Interviewer: The starting design is an antibody Fv against the acyl-coenzyme A thioesterase PaaI from Actinomycetes.

Target: MTETPQSSSGQSRDEILARLEEIYANDPAVREHGVTLGEVAEGRVVLHREVTADMVNSHEICHGGFLFHLADSALAYCVATFGAAPVTRRAEITYVAPARLGAHLVATARQSVEFGRDRMIEVGIEADGQLVAWFTGHSTSPRVHA

Starting design: VH: QVQLQQSRAELARPGASVKMSCKASGYTFTTYFMQWVKQRPGQALEWIGYIDTEDGDTKNNQKFKDKATLTADKSSSTAYMQLSSLTSDDSAVYYCARRLGGLAYWGQGTTLTVSS VL: DIVLTQSPAILSVTPGDSVSLSCRASQSVKVFLHWYQQRSHESPRLLITYAKNLASGIPSRFSGNGSGTDFTLNINSVETEDFGMYFCQQSSPNTRTFGGGTKLEIK

Modelled complex:
Amino acid sequence: MTETPQSSSGQSRDEILARLEEIYANDPAVREHGVTLGEVAEGRVVLHREVTADMVNSHEICHGGFLFHLADSALAYCVATFGAAPVTRRAEITYVAPARLGAHLVATARQSVEFGRDRMIEVGIEADGQLVAWFTGHSTSPRVHA
Amino acid sequence: QVQLQQSRAELARPGASVKMSCKASGYTFTTYFMQWVKQRPGQALEWIGYIDTEDGDTKNNQKFKDKATLTADKSSSTAYMQLSSLTSDDSAVYYCARRLGGLAYWGQGTTLTVSS
Amino acid sequence: DIVLTQSPAILSVTPGDSVSLSCRASQSVKVFLHWYQQRSHESPRLLITYAKNLASGIPSRFSGNGSGTDFTLNINSVETEDFGMYFCQQSSPNTRTFGGGTKLEIK
Repeated sequence: MTETPQSSSGQSRDEILARLEEIYANDPAVREHGVTLGEVAEGRVVLHREVTADMVNSHEICHGGFLFHLADSALAYCVATFGAAPVTRRAEITYVAPARLGAHLVATARQSVEFGRDRMIEVGIEADGQLVAWFTGHSTSPRVHA
Repeated sequence: QVQLQQSRAELARPGASVKMSCKASGYTFTTYFMQWVKQRPGQALEWIGYIDTEDGDTKNNQKFKDKATLTADKSSSTAYMQLSSLTSDDSAVYYCARRLGGLAYWGQGTTLTVSS
Repeated sequence: DIVLTQSPAILSVTPGDSVSLSCRASQSVKVFLHWYQQRSHESPRLLITYAKNLASGIPSRFSGNGSGTDFTLNINSVETEDFGMYFCQQSSPNTRTFGGGTKLEIK
């Protein structure tokens, strides 16, 4: 009777975390722009970002492009939990509620569908516990062997 | 507002077990793992382990593998740590914590005193 | 296990002084190093995450730098509330360890 953390791909949780931390260490577009890597599991990732003054309009509401960047980043990290390289082919975001200056954004990405080398990733973004955006992305993984 | 409220101080005899709790509020409990940390008086902090609050999977520092058992109850948003076979070396303050990069949110600590 | 060595063990200063605290890792932890403050009888407080990123609500007189094995926490113009213990912590893959700490005390 063995209780070992198991993933559908046969990876251990330690292997997944190590891969994502290495990607994060080499990803200045994410790391240097105030995005923090949160919890990681196969097919599930959390990213964080605080809404700062350079992200808001004159009403102190976060511009949607920053929410899109956060969601797209979360999609990419979610695909990486499977050991796959992500290429986003299509994405759609619905802005549900405003995210205000000073809010802590939490993006949770999860895979919903997999077919061939393609994955559908759903991302919910909360600001201080309230849903502010919902994102669906179609990612494909190119061949890595010649 | 994120809060981690820990259970009251414990006094125990050598060889006993204790179970302490960490109740989370102000966030979605299953979004984050719960971390546990030990600090003996005047000493550095030691990482004990974490629990994935969504699926119950755990990882322990090897030093605490047979000492600490981590569990969580989603319905009450509460994480638990049971310490077994207590010795005087287990006398310490125990913290639960949640990461945001480093460990950004900490409980107030539960003091355990093990004495004969 | 990755060992973190903090120096000095004790640093005595007058309010208004600027100080640097050192943390050295026994092997590379890349940028996965975090700094904490712990005042007497309090829980630790995160100051710096990922070597240089200031945590939410932390005054700008705190800053961090370094990568790999050598890391520094800087406090510009120490205030009376800054006295206490300072710990570094690494969270590179598979391990999470803390340094032994530096005590910042009033001269």

How does it sit?

Designer: Every structure and binding outcome here is computed, not measured. H: and L: mark the binder's heavy and light chains, target residues have no prefix, and numbering is sequential along each chain.

Acidic H:D52, H:E54, H:D55 and H:D57 in CDR-H2 face a basic patch of R13, R44 and R110. H:Y32, H:F33 and H:R99 gather around strand residue E39, while L:F32 and L:P93 lie against the helix carrying E21.

Interviewer: What do H:D52S, H:D57N, L:Y50L and L:N53G do together?

Designer: The variant underperforms badly in silico, with no reliable pose. Both aspartates originally pair with R13, and L:Y50 hydrogen-bonds to the L37 backbone. Losing these interactions may matter, but the substitutions can't be judged separately.

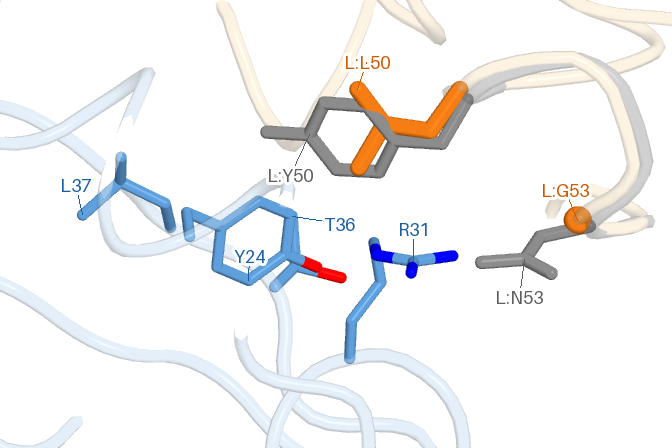
L:Y50L and L:N53G overlaid on the earlier pose, with old side chains gray, new ones orange, and target Y24, R31, T36 and L37 blue. These views use one predicted model apiece and draw its polar contacts as dashes; the text goes by what most predictions agree on, which may be fewer bonds.

Interviewer: Back on the starting design, what about H:Y32H with H:D52W?

Designer: That is computed to be unfavorable. Histidine keeps tyrosine's hydrogen bond to H48. Tryptophan rests against R13 and E39, but gives up the salt bridges to R13 and R44, possibly a poor trade.

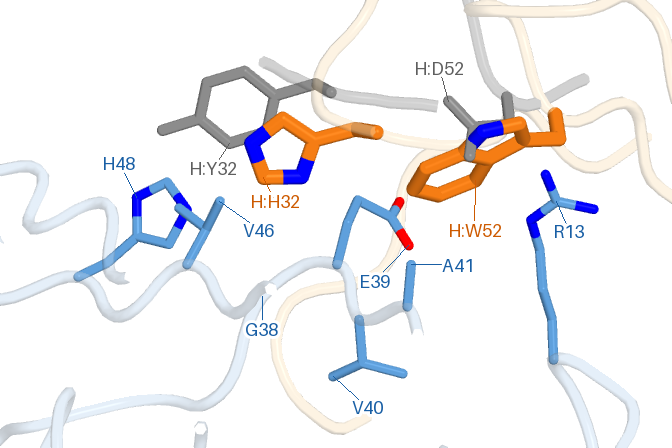
H:D52W and H:Y32H with R13, E39 and H48.

Interviewer: And H:F33I with L:P93I?

Designer: Binding is much less likely, by the model, and the pose is uncertain. The original ring lies against E39, and the proline against A18 and E21. Branched isoleucine may fit poorly at either site.

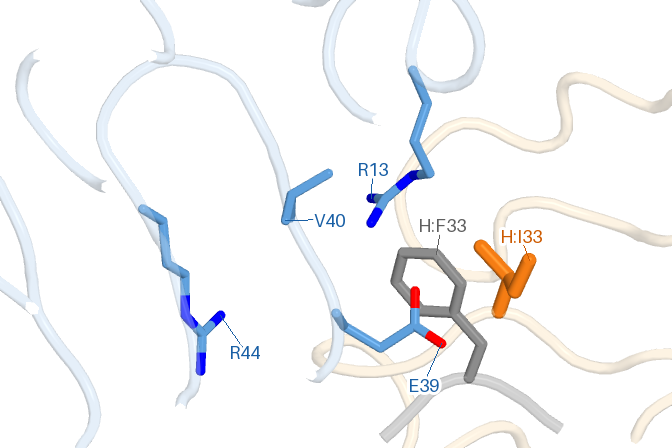
H:F33I near R13, E39, V40 and R44.

Interviewer: How do H:D52T and L:N94G fare?

Designer: They come out about level in silico, so the starting design stays. Threonine replaces aspartate's salt bridges with a hydrogen bond to R13, and the glycine backbone bonds to D14, which asparagine only grazes. With new H:T31 hydrogen bonds, these may offset the lost charge.

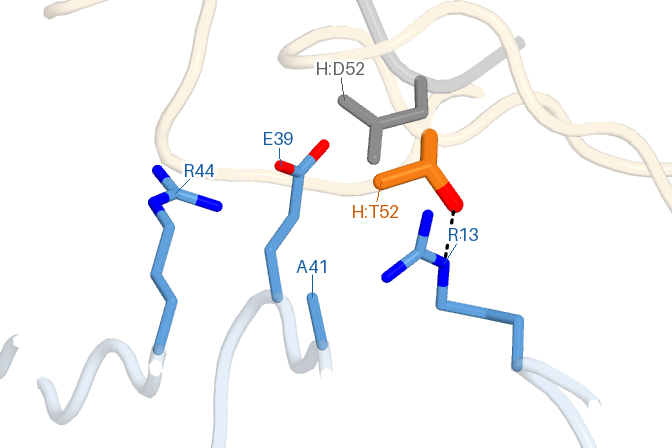
H:D52T beside R13, E39 and R44.

Interviewer: What comes of H:F33Y plus H:E54F?

Designer: A much weaker binder is expected, without a dependable pose. Phenylalanine can't reproduce glutamate's salt bridges to R44 and R110, and tyrosine adds a hydroxyl to the ring beside E39. Either could be responsible.

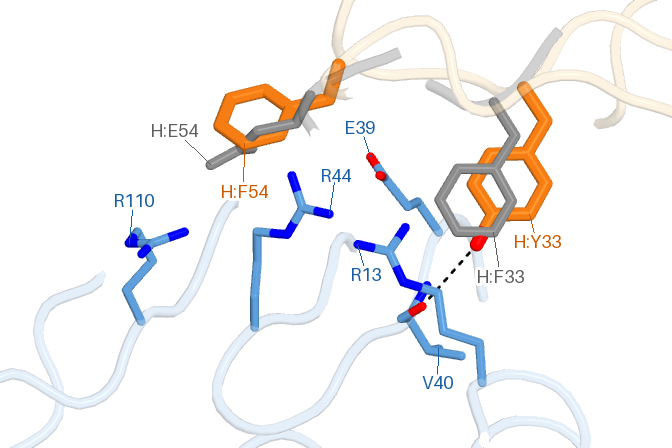
H:F33Y and H:E54F with E39, R44 and R110.

Interviewer: Suppose the step is H:D55P with L:Y50T?

Designer: It is computed to be strongly unfavorable. Proline loses the salt bridge to R13 and merely brushes the arginines. In CDR-L2, threonine makes no lasting contact, probably being too short to reach Y24, T36 and L37 as tyrosine does.

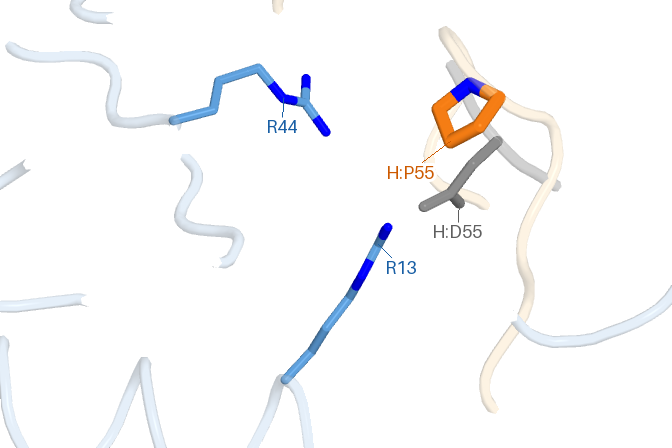
H:D55P near R13 and R44.

Interviewer: What about L:K30H and L:P93L, in CDR-L1 and CDR-L3?

Designer: They underperform by a wide margin in silico, leaving the placement unresolved. Mostly neutral histidine is probably a poor substitute for the lysine pairing with E22, and replacing proline may loosen the loop against the helix.

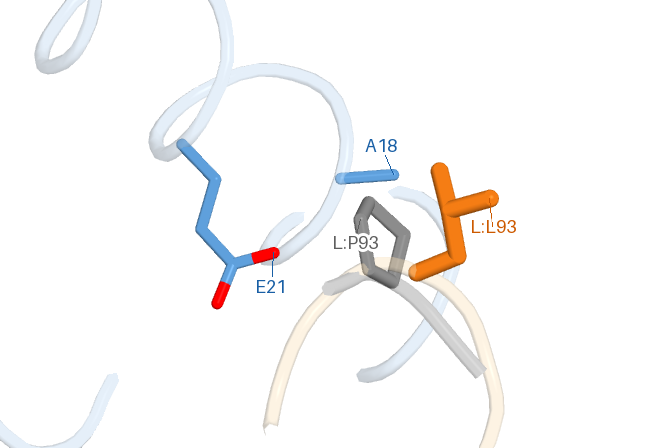
L:P93L beside A18 and E21.

Interviewer: And H:T31L, L:F32K, L:N53W and L:S91K combined?

Designer: The model makes binding less likely. H:L31 adds V106 to the existing V46 contact, L:W53 meets R31, and L:K91 reaches L17. L:K32 exchanges packing against Y24 and A25 for salt bridges to E21 and E22. Some neighboring packing disappears, but the contacts don't clearly explain the decline.

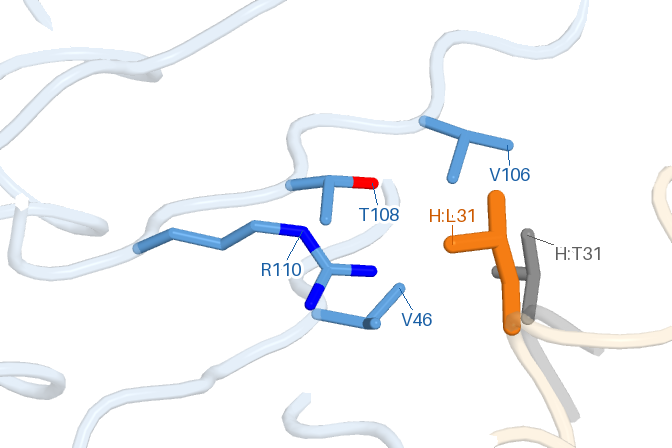
H:T31L among V46, V106, T108 and R110.

Interviewer: What happens when H:Y32H comes with H:D55Y?

Designer: The pair is expected to give a weaker binder. Histidine again bonds to H48, while the new tyrosine leans on P5 and R44 instead of pairing with R13. That lost salt bridge is a plausible cost.

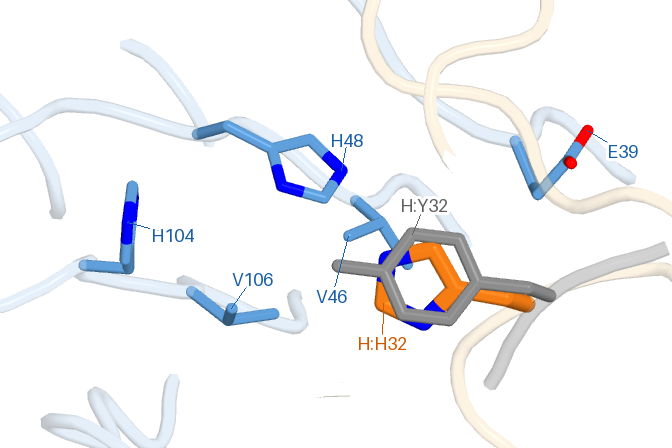
H:Y32H with E39, H48 and V106.

Interviewer: How about H:T28S and H:D52I?

Designer: They are computed to be highly unfavorable, and no trustworthy pose emerges. H:T28 only skims E126, so suspicion falls more on placing a hydrophobic isoleucine where aspartate pairs with R13 and R44.

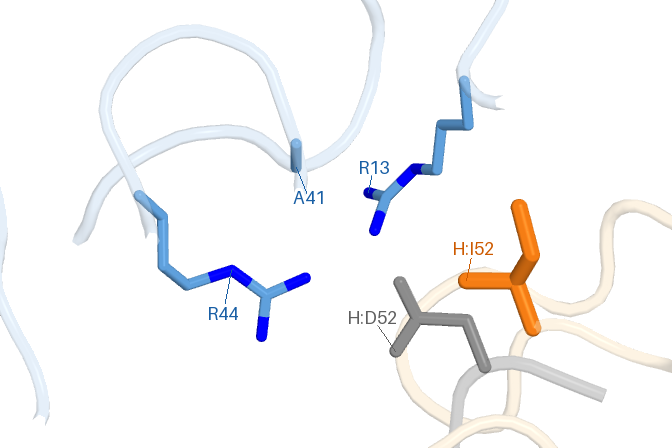
H:D52I near R13, A41 and R44.

Interviewer: What follows from H:F33I, H:E54P, H:R99K and L:Y50G?

Designer: This variant is far less likely to bind, by the model, which can't place it reliably. The original residues engage E39, R44, R110 and the backbone of L37 and G38, so several anchors may fail together.

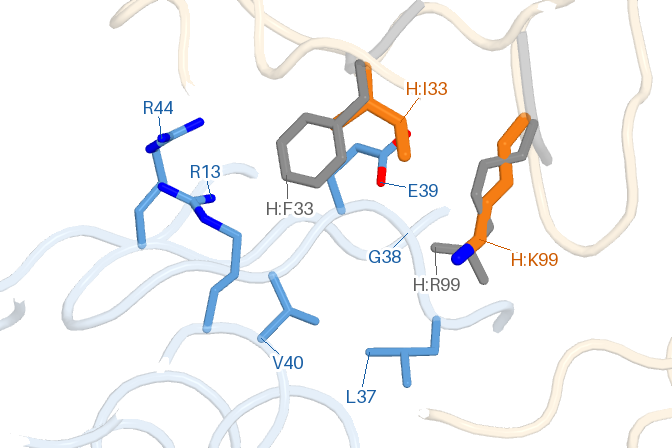
H:R99K and H:F33I overlaid on the earlier pose, near L37, G38 and E39.

Interviewer: And the tyrosines, H:T30Y and H:E54Y?

Designer: They underperform severely in silico, with no settled pose. H:T30 has little contact to lose, whereas H:E54 pairs with R44 and R110. Removing that acid is again a possible cause.

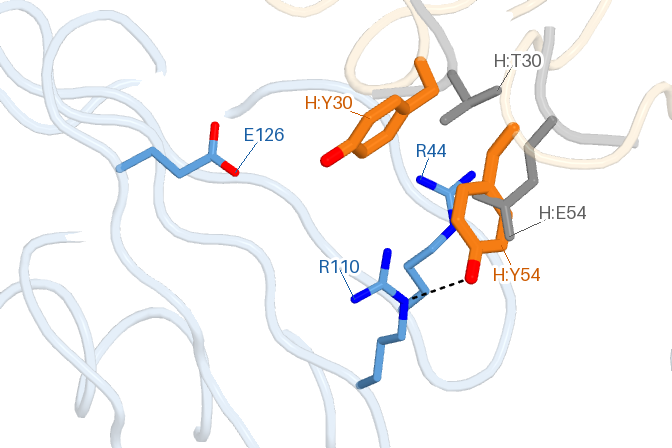
H:E54Y and H:T30Y with R44, R110 and E126.

Interviewer: What does H:L100M do alongside L:F32S?

Designer: This outperforms the starting design in silico and becomes the best design so far. In CDR-H3, methionine keeps leucine's contact with H48. Serine swaps aromatic packing along the helix for a hydrogen bond to E21, and H:G101 gains a backbone bond to L37. A small polar residue may suit that acidic helix, though neither substitution is isolated.

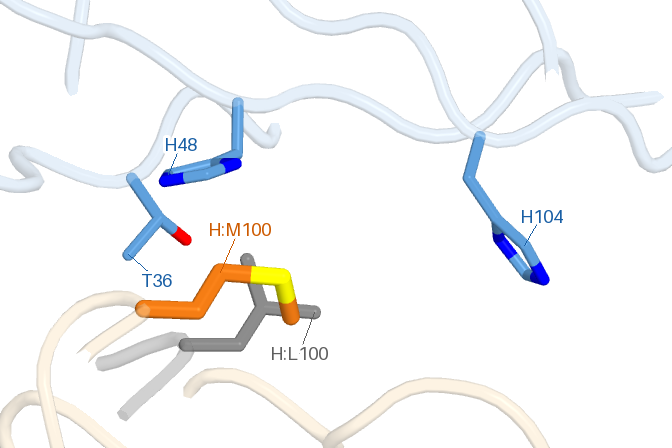
H:L100M beside T36, H48 and H104.

Interviewer: From there, what about L:V31K and L:N94H?

Designer: A stronger binder is expected, so both carry forward. Local contacts don't explain it: valine's packing against A25 and R31 goes, and neither new residue touches the target steadily. The pose shifts, however, bringing H:T28 into a hydrogen bond with E126 and H:Y50 against D14, which may help.

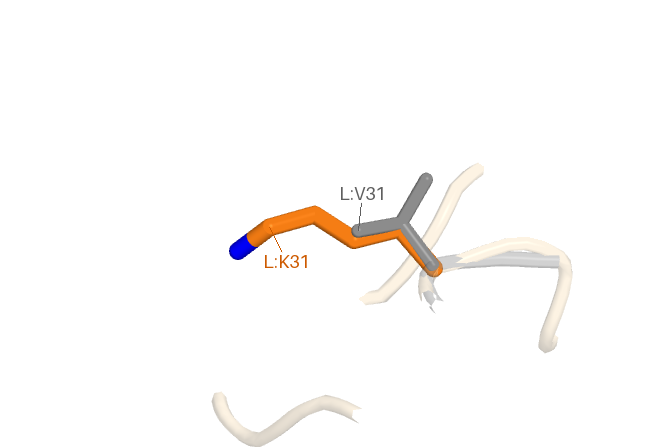
L:V31K with the old binder overlaid on the new pose and no target residue close enough to draw.

Interviewer: And adding H:D57G, H:K59L, L:N53T and L:S91H?

Designer: The step is computed to be favorable, giving a new best design so far. Glycine surrenders the salt bridge to R13, and leucine lies against D14 where lysine paired with it. L:T53 makes no stable contact, while L:H91 gains a hydrogen bond to E21 as L:S32 loses its own. New links from H:D55 to R44 and L:H94 to S12 may compensate for the losses.

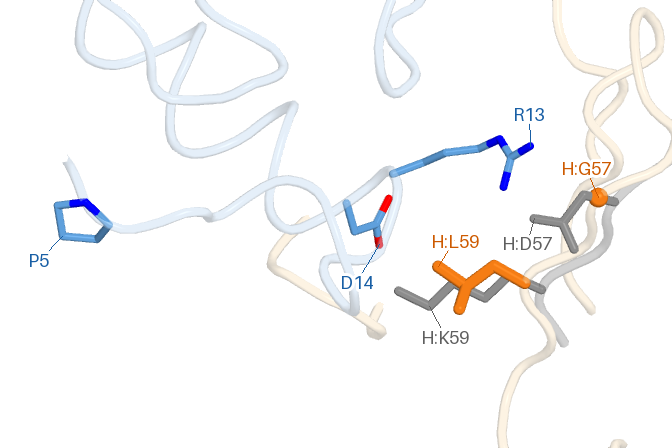
H:K59L and H:D57G with P5, R13 and D14.

Interviewer: How does that design take H:D52G and L:S92L?

Designer: Binding becomes much less likely, by the model, so neither is kept. No convincing pose forms. L:S92 hardly reaches D14, making the loss of aspartate's bridges to R13 and R44 the likelier explanation.

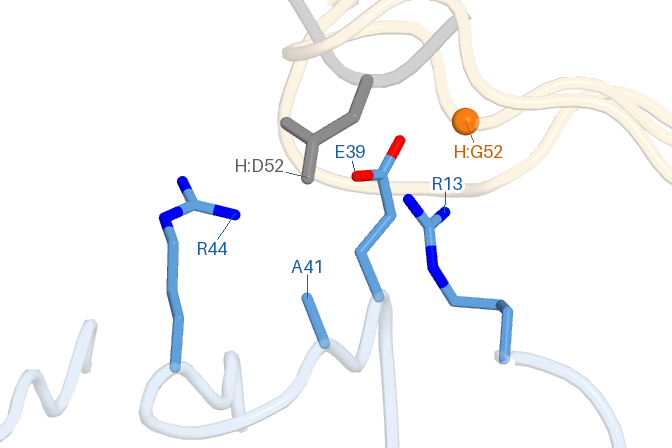
H:D52G near R13, E39 and R44.

Interviewer: What about H:R99K with L:H94N?

Designer: The computed outcome is essentially unchanged, and the best design so far stays. Lysine preserves the E39 salt bridge without arginine's bond to the G38 backbone. Asparagine retains the hydrogen bonds to S12 and D14 but packs less. The preserved polar contacts may be enough.

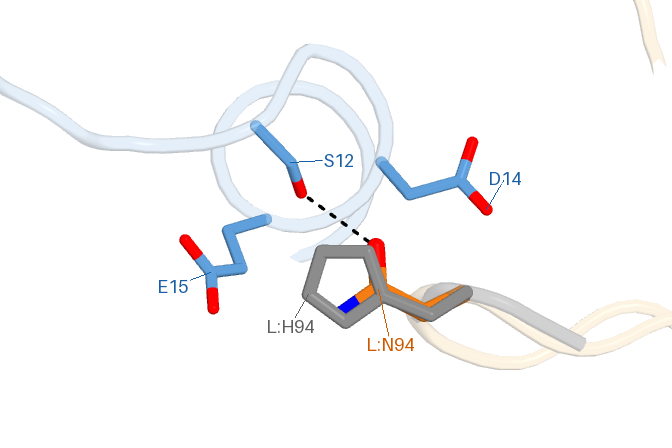
L:H94N beside S12, D14 and E15.

Interviewer: Which design is best overall?

Designer: The one carrying H:D57G, H:K59L, H:L100M, L:V31K, L:F32S, L:N53T, L:S91H and L:N94H. It far outperforms the start in silico, with a confidently predicted interface.

Final design: VH: QVQLQQSRAELARPGASVKMSCKASGYTFTTYFMQWVKQRPGQALEWIGYIDTEDGGTLNNQKFKDKATLTADKSSSTAYMQLSSLTSDDSAVYYCARRMGGLAYWGQGTTLTVSS VL: DIVLTQSPAILSVTPGDSVSLSCRASQSVKKSLHWYQQRSHESPRLLITYAKTLASGIPSRFSGNGSGTDFTLNINSVETEDFGMYFCQQHSPHTRTFGGGTKLEIK

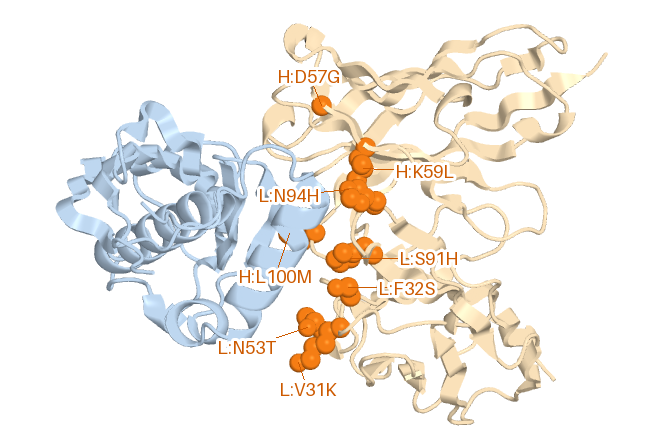
The final complex, with the target pale blue, the binder pale orange, and side chains that differ from the start as orange spheres.

Interviewer: So what does this target want from a binder?

Designer: The predictions favor acids at H:52, H:54 and H:55, facing R13, R44 and R110. Around E39 and H48, they favor aromatic H:Y32 and H:F33, a positive charge at H:99 and a hydrophobic side chain at H:100. Along the helix, they favor polar partners: L:Y50 and L:H91 for E21, and H:Y50, L:R96 and the L:94 backbone for D14.

They argue against hydrophobic or aromatic replacements for those acids, although threonine at H:52 is tolerated in one combination and H:D57 is dispensable in another. Replacing H:F33, L:Y50 or L:P93 also looks risky. Because substitutions always come in groups here, each single-position preference remains an inference.